This site asks a binder to do two jobs at once. Part of it is greasy and rewards snug nonpolar side chains. The rest is lined with charged groups and with strand and loop backbone, which need partners of the right charge or hydrogen-bonding ability. A side chain that serves one part can be a poor fit a few residues away.

The target is the transcriptional regulator MraZ from a Nitrospinota bacterium, and the binder is a 67-residue helical miniprotein. Every structure and every verdict on binding here was computed by a model, and nothing was measured in a laboratory.

Target sequence: MLFGSYPASIDEKGRVHIPSVLAKQVGDNETVMVADWGQCIAAFPPASFEEMGKRLHEQSRSKEHRERVHRIVSSFYPSTIKGGKLLIPQDLRAKKKLNKTVNVVGMLEHIEIWSHDDWRKKDSERGVRDIRDDLNELGIL

Starting binder sequence: SVEEARAELERIRAQARTHPRFSRDKVADFLEGMVEEYLDEGDVEGARPYLEQFGRLLEVYEAEERQ

In silico complex, binder last:
């Protein structure tokens, strides 16, 4: 599973330097499925994308969800990690204002890529809330 | 049509033969499997987004070769 938040760089060609701890878990030359993820960009390794795809397939058997499934699948861009670098499509880079400095965040089954400014803003909004309280409220502790 | 969609699938497979890593790509394998499953059921609309992604993935490989 993917963990941690790491400052990283994005070059002029749109390649994000993925921290080695995360890149090793994904694997070099692996296809990664990339999508607009609200305030960030998500990058799904093959196993995670396959699991999501199986669930989407189950939903598409219902006619009421067919169009939704189509939009979701069509929103992804295939890319690869080469030499620890992941290419982010230009459209997504522009939309999320990715330039020079980013934060790469492990989110268990996928990676998130945040602009530096958006990550700093999100991090400051979290305040000092105790994760032990959150875990207790979720019934995990 | 199912016939047209299968022809497109075979065209992508034929082009992909110049990229040996493509045949071992886990996402490519998943996408191809989804296309085949929907087409076996005669469901062209169900297959279409996966077939499109299968073609996009081949384009990624082709772009890498040009670099």

On the target, F49, V69, V73, F76 and P78 offered nonpolar surface, while E30, E50, R66 and K82 brought charge. The binder met them mainly through its helices 3 and 4. Each step below tested one swap or a pair against the working design, the best version so far.

## Step 1: R56S + V60A

This step shortened two binder residues on helix 4. Binding to the target under R56S + V60A was predicted to be impaired, so the working design stayed as it was. R56 had hydrogen-bonded to the target's backbone at S74 and F76 and lain against P78, which V60 also touched. S56 and A60 made no steady contact, and binder R21 lost its hold on target N29. Both new side chains were probably too small to span the gap, though the pair cannot be separated.

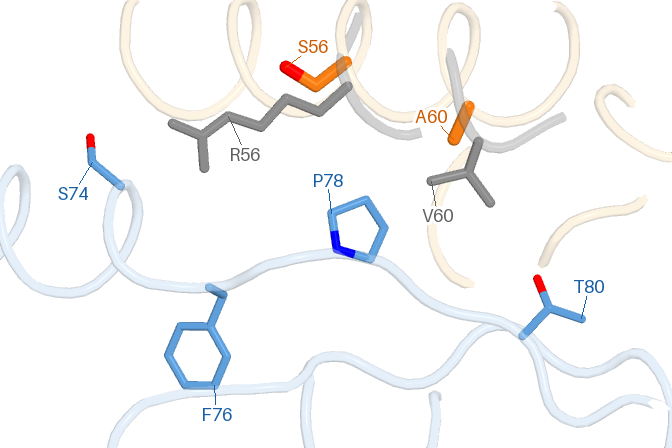
R56S and V60A near target residues S74, F76, P78 and T80, with the old side chains in gray, the new ones in orange and the target's residues in blue. Only one of the repeated predictions is pictured each time, with dashes for its possible hydrogen bonds; the text counts only contacts that most of the models share.

## Step 2: M34N + Y61F

Here M34, on helix 3, became asparagine, and Y61, on helix 4, lost its hydroxyl. The predicted flag on M34N + Y61F was a possible affinity loss, and neither swap was kept. M34 had rested against target H57; N34 hydrogen-bonded to it instead. Residue 61 only grazed target T31 in either form. Binder E64 also gave up its salt bridge with target K82. A likely reason is that the smaller, polar N34 covered less of H57 than methionine had.

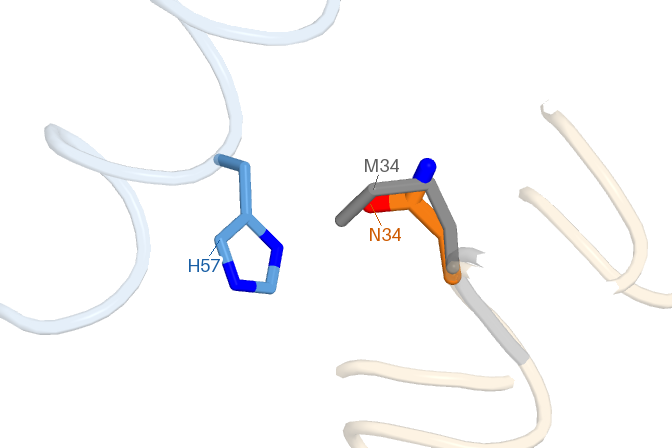
M34N beside target residue H57.

## Step 3: Y38K + R56F

This pair put a lysine on helix 3 and a phenylalanine on helix 4. With Y38K + R56F introduced, what the model saw was much looser binding, and the working design was unchanged. Y38 had touched target H57 and hydrogen-bonded to H57 and S60, while R56 had held the backbone of S74 and F76 and lain against P78. The model could not place the variant reliably at the site, so there are no new contacts to interpret. One plausible factor is that phenylalanine cannot replace arginine's hydrogen bonds.

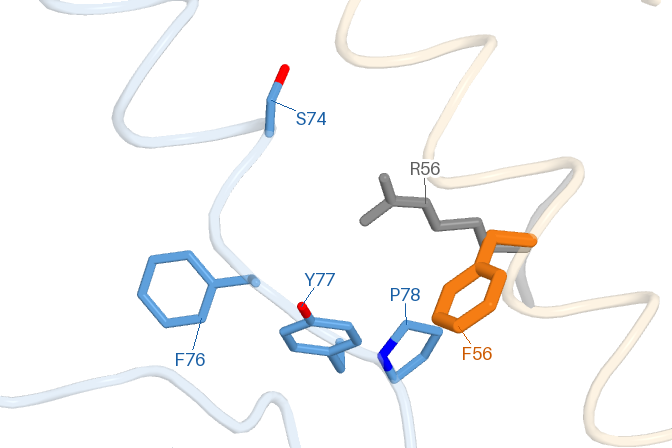
R56F, with the variant laid onto the earlier design's pose, near target residues S74, F76, Y77 and P78.

## Step 4: G46M

A single swap gave helix 4 a methionine where it had a glycine. Binding to the target under G46M was predicted to be improved, and the swap was carried forward. G46 had only brushed target R66. M46 lay against R66, V69 and H70, and binder Q53 now touched F76. This came despite the loss of E64's contacts with K82. The gain probably reflects a flexible nonpolar side chain covering surface that glycine left bare.

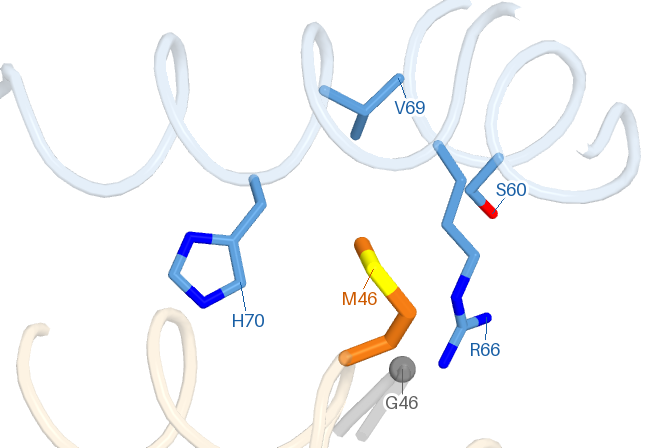
G46M near target residues S60, R66, V69 and H70.

## Step 5: E45D + E64A

Two acidic residues on helix 4 changed, one shortened and one stripped of its charge. The predicted flag on E45D + E64A was a possible affinity loss, so both were dropped. E45 had formed a salt bridge with target R66; D45 lost it, though its own backbone hydrogen-bonded to H70. E64 had hydrogen-bonded to and touched T80, whereas A64 merely grazed K82. Alanine has no side-chain group to hydrogen-bond with, which may explain part of the loss, but the two swaps were not tested apart.

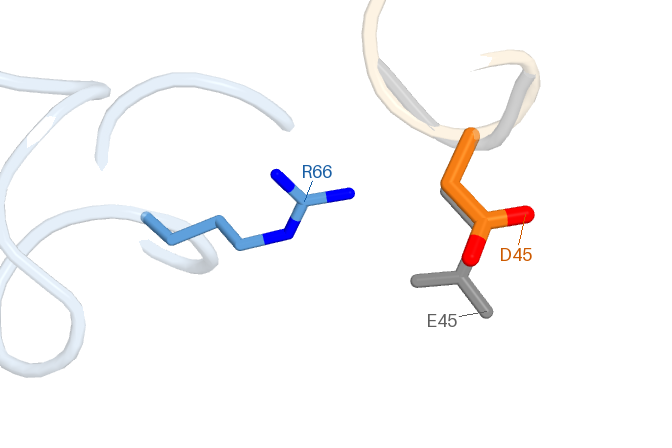
E45D near target residue R66.

## Step 6: L9M + M46A

L9M altered helix 1, and M46A trimmed the methionine on helix 4. With L9M + M46A introduced, the model expected looser binding, and the working design kept L9 and M46. Residue 9 made no steady target contact before or after. A46 fell back to grazing R66, without M46's contacts with V69 and H70. Binder K26 gained a salt bridge with E30, but Y38 lost its hydrogen bond to S60 and Q53 its contact with F76. Alanine was probably too short to cover this patch.

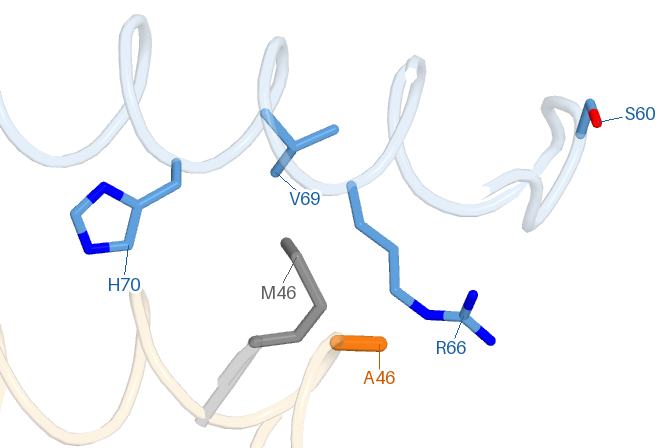
M46A near target residues S60, R66, V69 and H70.

## Step 7: P49F + L57W

This step enlarged two nonpolar residues on helix 4. Binding to the target under P49F + L57W was predicted to be severely impaired, and neither was adopted. F49 still touched target H70 and V73, as P49 had. W57 kept P78 but exchanged T31 for M33. The clearest change was at neighboring Q53, which lost its hydrogen bonds to the backbone of V73 and F76. The added bulk may have pushed helix 4 out of place, but the pair does not show which ring was responsible.

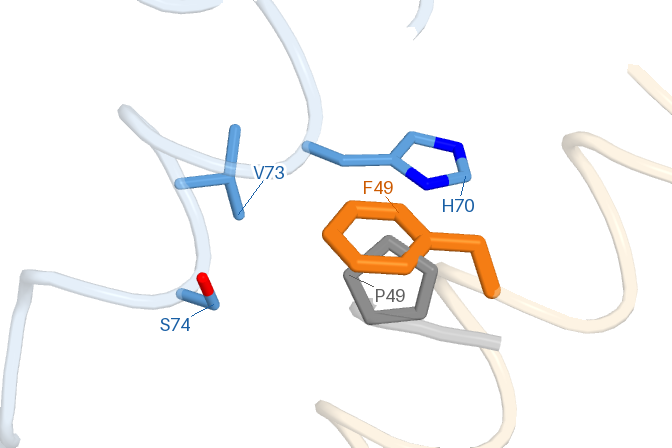
P49F near target residues H70, V73 and S74.

## Step 8: M46K + R56K

Both swaps placed lysines on helix 4. The predicted flag on M46K + R56K was a possible affinity loss, so M46 and R56 stayed. K46 hydrogen-bonded to the target's backbone at E58 and S60 but kept only R66 of M46's three contacts. K56 still touched P78 without R56's hydrogen bond to the backbone of F76. Y38 also lost its hydrogen bonds to H57 and S60. A positive charge beside R66 was probably unwelcome.

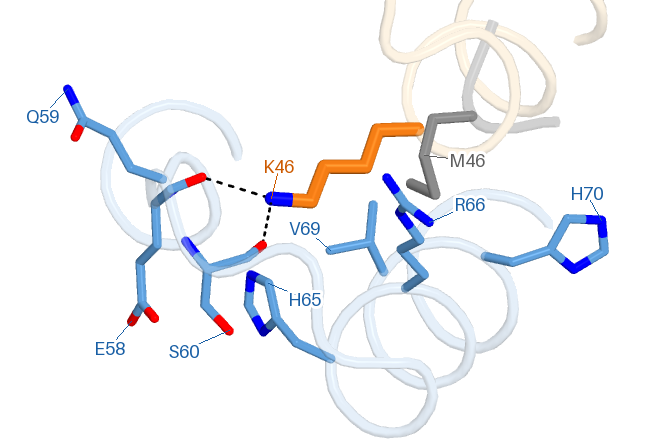
M46K near target residues E58, Q59, S60, H65, R66, V69 and H70.

## Step 9: E41K + M46D

E41K reversed a charge on helix 3, and M46D introduced one on helix 4. With E41K + M46D introduced, the prediction was looser binding, and the working design did not change. E41 had paired with target R61; K41 set like charges side by side. D46 formed a salt bridge with R66 but gave up V69 and H70, and binder D43 lost its own bridge to R66. Like charges at R61 probably hurt, though M46D could have contributed as well.

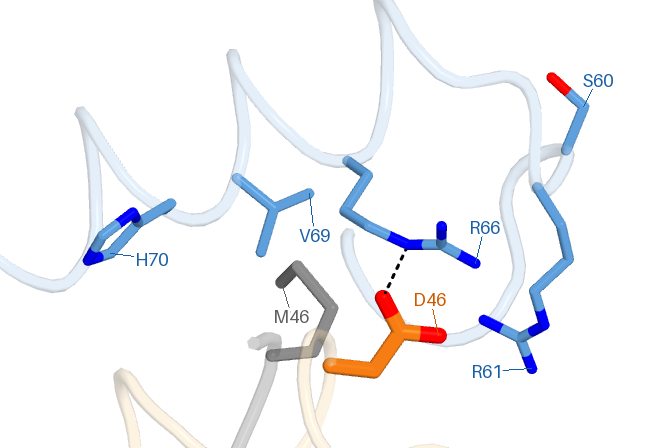
M46D near target residues S60, R61, R66, V69 and H70.

## Step 10: E45K + R56N

E45K reversed a charge on helix 4, and R56N shortened a residue further along it. Binding to the target under E45K + R56N was predicted to be preserved, about level with the working design, which was retained. E45's salt bridge with R66 gave way to one between K45 and target E67, with K45 also touching H70. N56 still met P78 but lost the hydrogen bond to the backbone of F76. Exchanging one charge pair for another may have kept the balance.

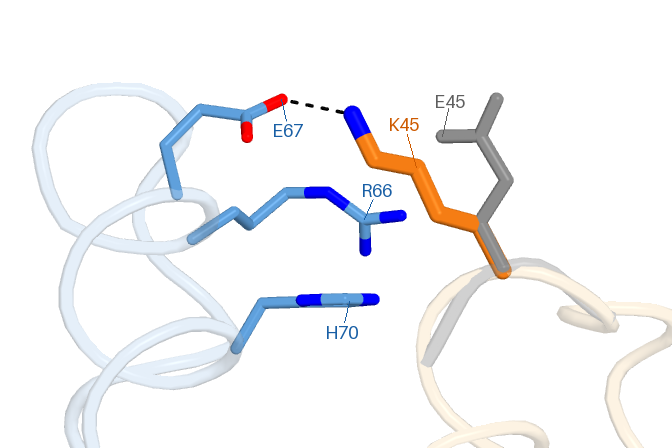
E45K near target residues R66, E67 and H70.

## Step 11: V27A + Q67K

V27A trimmed helix 3, and Q67K added charge at the binder's tail. The predicted flag on V27A + Q67K was a possible affinity loss, and a large one, so both were set aside. V27 had touched target T31, M33, P46 and F49; A27 kept only T31. Q67 had grazed R15, and K67 set a like charge near it. The lost nonpolar contact probably mattered, but the effect of Q67K cannot be subtracted.

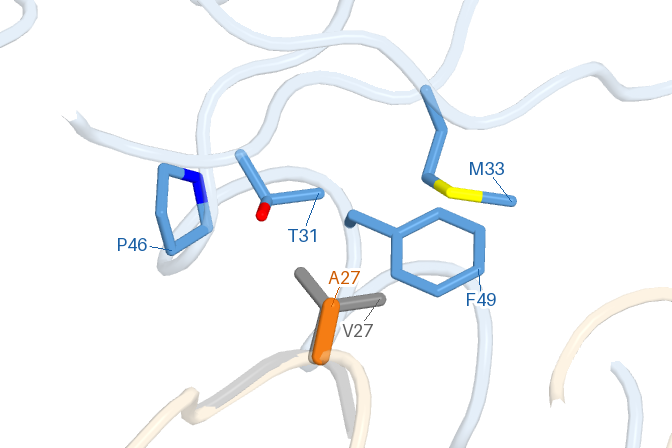
V27A near target residues T31, M33, P46 and F49.

## Step 12: F30Q + L31I

Two neighbors on helix 3 changed, one from aromatic to polar. With F30Q + L31I introduced, looser binding was predicted, and F30 and L31 remained. F30 had lain against F49, E50 and G53. Q30 hydrogen-bonded to the backbone of P46 and E50 but touched only E50 with its side chain. L31 had grazed F49, and I31 made no steady contact. Glutamine is a poor substitute for an aromatic ring beside F49, a likely cause of the loss.

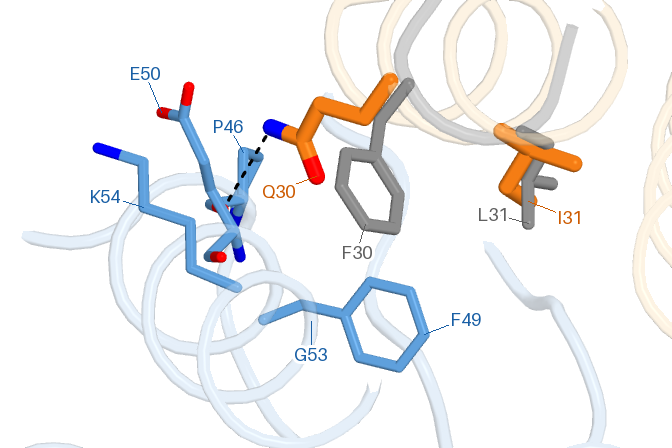
F30Q and L31I near target residues P46, F49, E50, G53 and K54.

## Step 13: V27I + L58I

This step lengthened V27 on helix 3 and reshaped L58 on helix 4. Binding to the target under V27I + L58I was predicted to be improved, and both swaps joined the working design. I27 kept all four of V27's partners: T31, M33, P46 and F49. Residue 58 had no steady target contact in either form. Elsewhere, binder R21 hydrogen-bonded to T31, and R24 to the backbone of N29. Isoleucine's extra carbon may have filled the nonpolar pocket better, but L58I came with it, so the credit is shared.

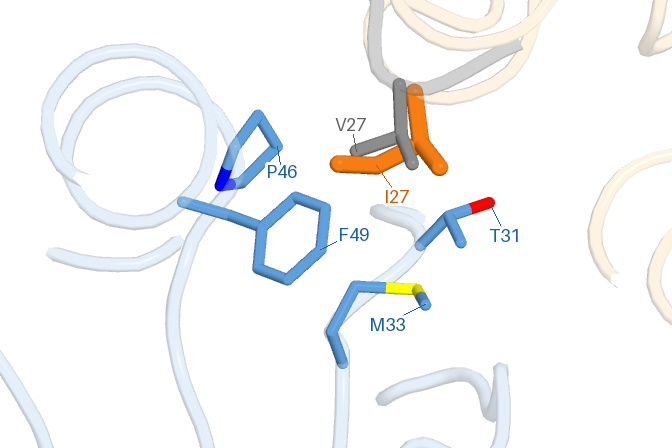
V27I near target residues T31, M33, P46 and F49.

## Step 14: E41G + P49I

E41G removed a charged side chain from helix 3, and P49I replaced a proline on helix 4. The predicted flag on E41G + P49I was a possible no-op for affinity, and the working design was retained. G41 lost the salt bridge with R61. I49 touched H70 and V73 just as P49 had. M46 lost its contacts with V69 and H70, while R56 gained Y77. The contacts do not clearly explain why these losses cost so little.

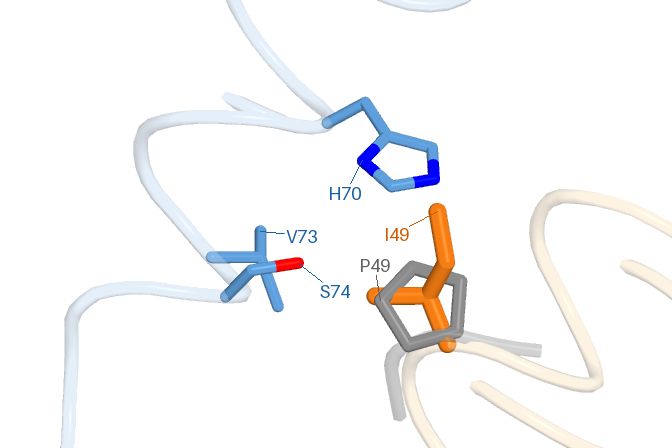
P49I near target residues H70, V73 and S74.

## Step 15: L57I + E64D

Two conservative swaps fell on helix 4. With L57I + E64D introduced, steady binding was predicted, and neither was carried forward. I57 kept P78 but not T31. E64 had hydrogen-bonded to T80; D64 formed a salt bridge with K82 instead, touched it, and hydrogen-bonded to it through its own backbone. Keeping a negative charge near K82 may have offset the lost contacts.

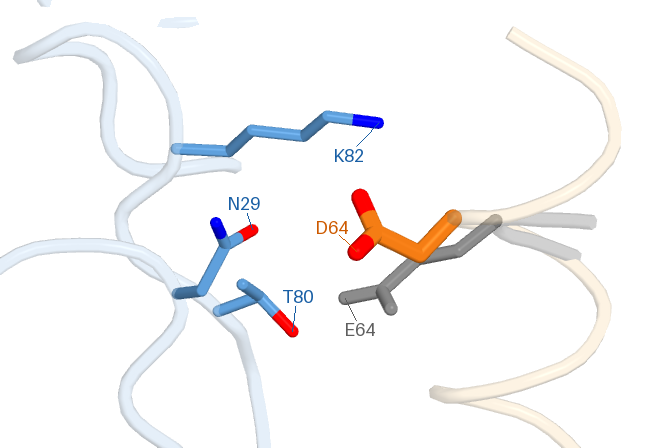
E64D near target residues N29, T80 and K82.

## Step 16: K26R + Q53N

K26R exchanged one positive residue for another on helix 3, and Q53N shortened an amide on helix 4. Binding to the target under K26R + Q53N was predicted to be improved, and both swaps were carried forward. K26 had touched only P46; R26 reached P46, A47 and E50, with a salt bridge to E50. N53 kept the hydrogen bond to the backbone of F76, lost the one to V73, and gained contact with P78. The new charge pair at E50 probably helped, though Q53N may share the credit.

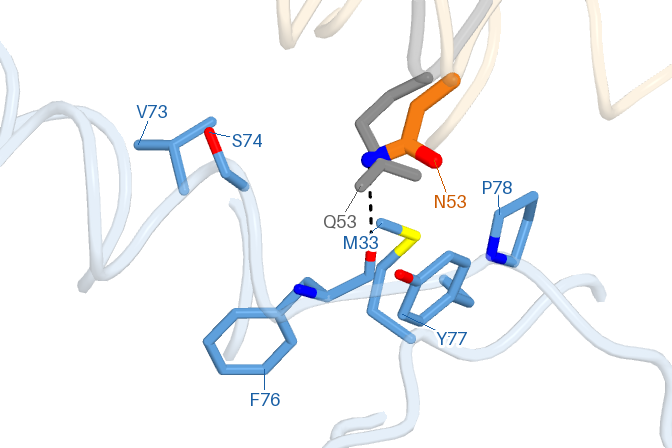
Q53N near target residues M33, V73, S74, F76, Y77 and P78.

## Step 17: R56K + E64R

R56K kept a positive charge on helix 4, while E64R reversed one near its end. The predicted flag on R56K + E64R was a possible affinity loss, so both were dropped. K56 kept P78 but not Y77. R64 left K82 and hydrogen-bonded to T31, T80 and the backbone of N29. Binder R21 and R24 then lost their hydrogen bonds to T31 and N29. Losing a negative charge near K82 probably worked against this variant.

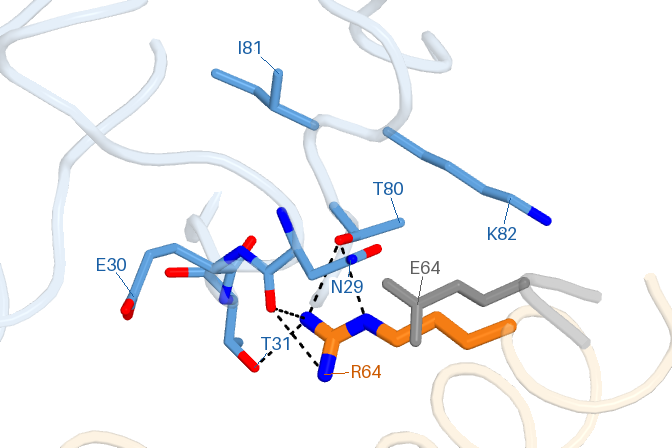
E64R near target residues N29, E30, T31, T80, I81 and K82.

## Step 18: Y38H + E45Q

Y38H exchanged one aromatic ring for another on helix 3, and E45Q neutralized a charge on helix 4. With Y38H + E45Q introduced, the model expected steady binding, and the working design was unchanged. H38 touched and hydrogen-bonded to H57 but lost Y38's hydrogen bond to S60. Q45 kept a hydrogen bond to R66 in place of the salt bridge, and its backbone still bonded to H70. Similar polar and aromatic character may explain the small effect.

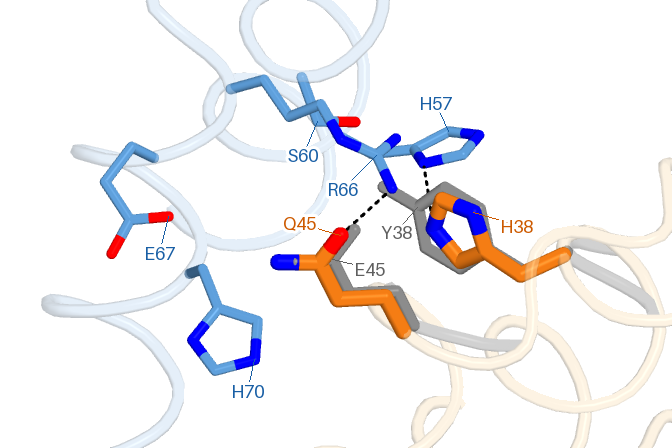
Y38H and E45Q near target residues H57, S60, R66, E67 and H70.

## Step 19: Y50V

The last swap stood alone, replacing a tyrosine on helix 4. Binding to the target under Y50V was predicted to be preserved, and Y50 was retained. Y50 had lain against V73, which V50 only grazed. F30 gained contact with K54 and Y38 with S60, while R21 lost E30 and R26 lost its contact with E50. Y50's ring probably added little to predicted binding.

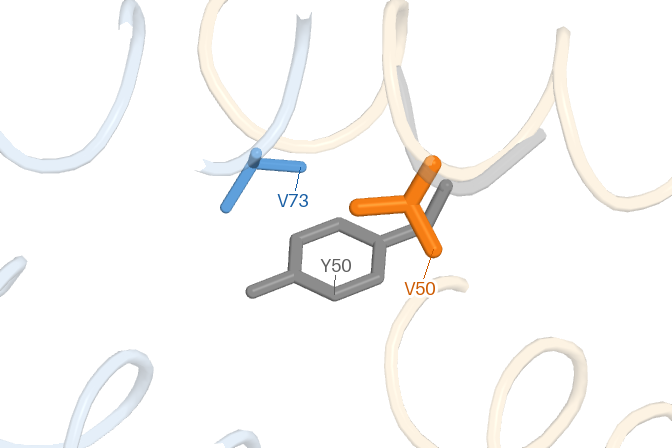
Y50V near target residue V73.

## Where the steps led

The best design was the one reached at step 16, carrying K26R, V27I, G46M, Q53N and L58I. Its binding was predicted to be far stronger than the starting design's.

Final binder sequence: SVEEARAELERIRAQARTHPRFSRDRIADFLEGMVEEYLDEGDVEMARPYLENFGRLIEVYEAEERQ

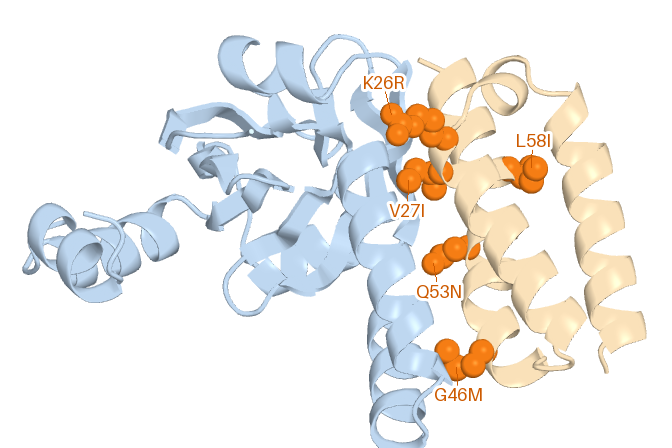
The whole final complex, with the target in pale blue, the binder in pale orange, and the side chains that differ from the start, at K26R, V27I, G46M, Q53N and L58I, as orange spheres.

## What this target wants from a binder

The predictions favor a long, flexible nonpolar side chain at binder position 46, over target R66, V69 and H70. This is the best-supported lesson, because G46M was tested alone. Alanine, lysine and aspartate there all accompanied losses, each alongside another swap.

On helix 3, they favor a branched nonpolar residue at 27, facing T31, M33, P46 and F49, and an aromatic one at 30, against F49. Arginine at 26 suits E50, although its gain came together with Q53N. Position 38 appears to accept tyrosine or histidine near H57, while lysine appeared only in a pair that fared very badly.

On helix 4, an acidic residue at 64 looks best near T80 and K82, as alanine and arginine both appeared in weaker pairs. Arginine is the safest choice at 56, though asparagine was tolerated in one pair. Positions 45 and 50 seem more forgiving: lysine or glutamine at 45 and valine at 50 left predicted binding about level.

The predictions advise against trimming the nonpolar contacts, placing positive charge beside R61, R66 or K82, and adding large rings at 49 and 57 together. Most of these warnings come from paired swaps, so they are best treated as leads to test one at a time.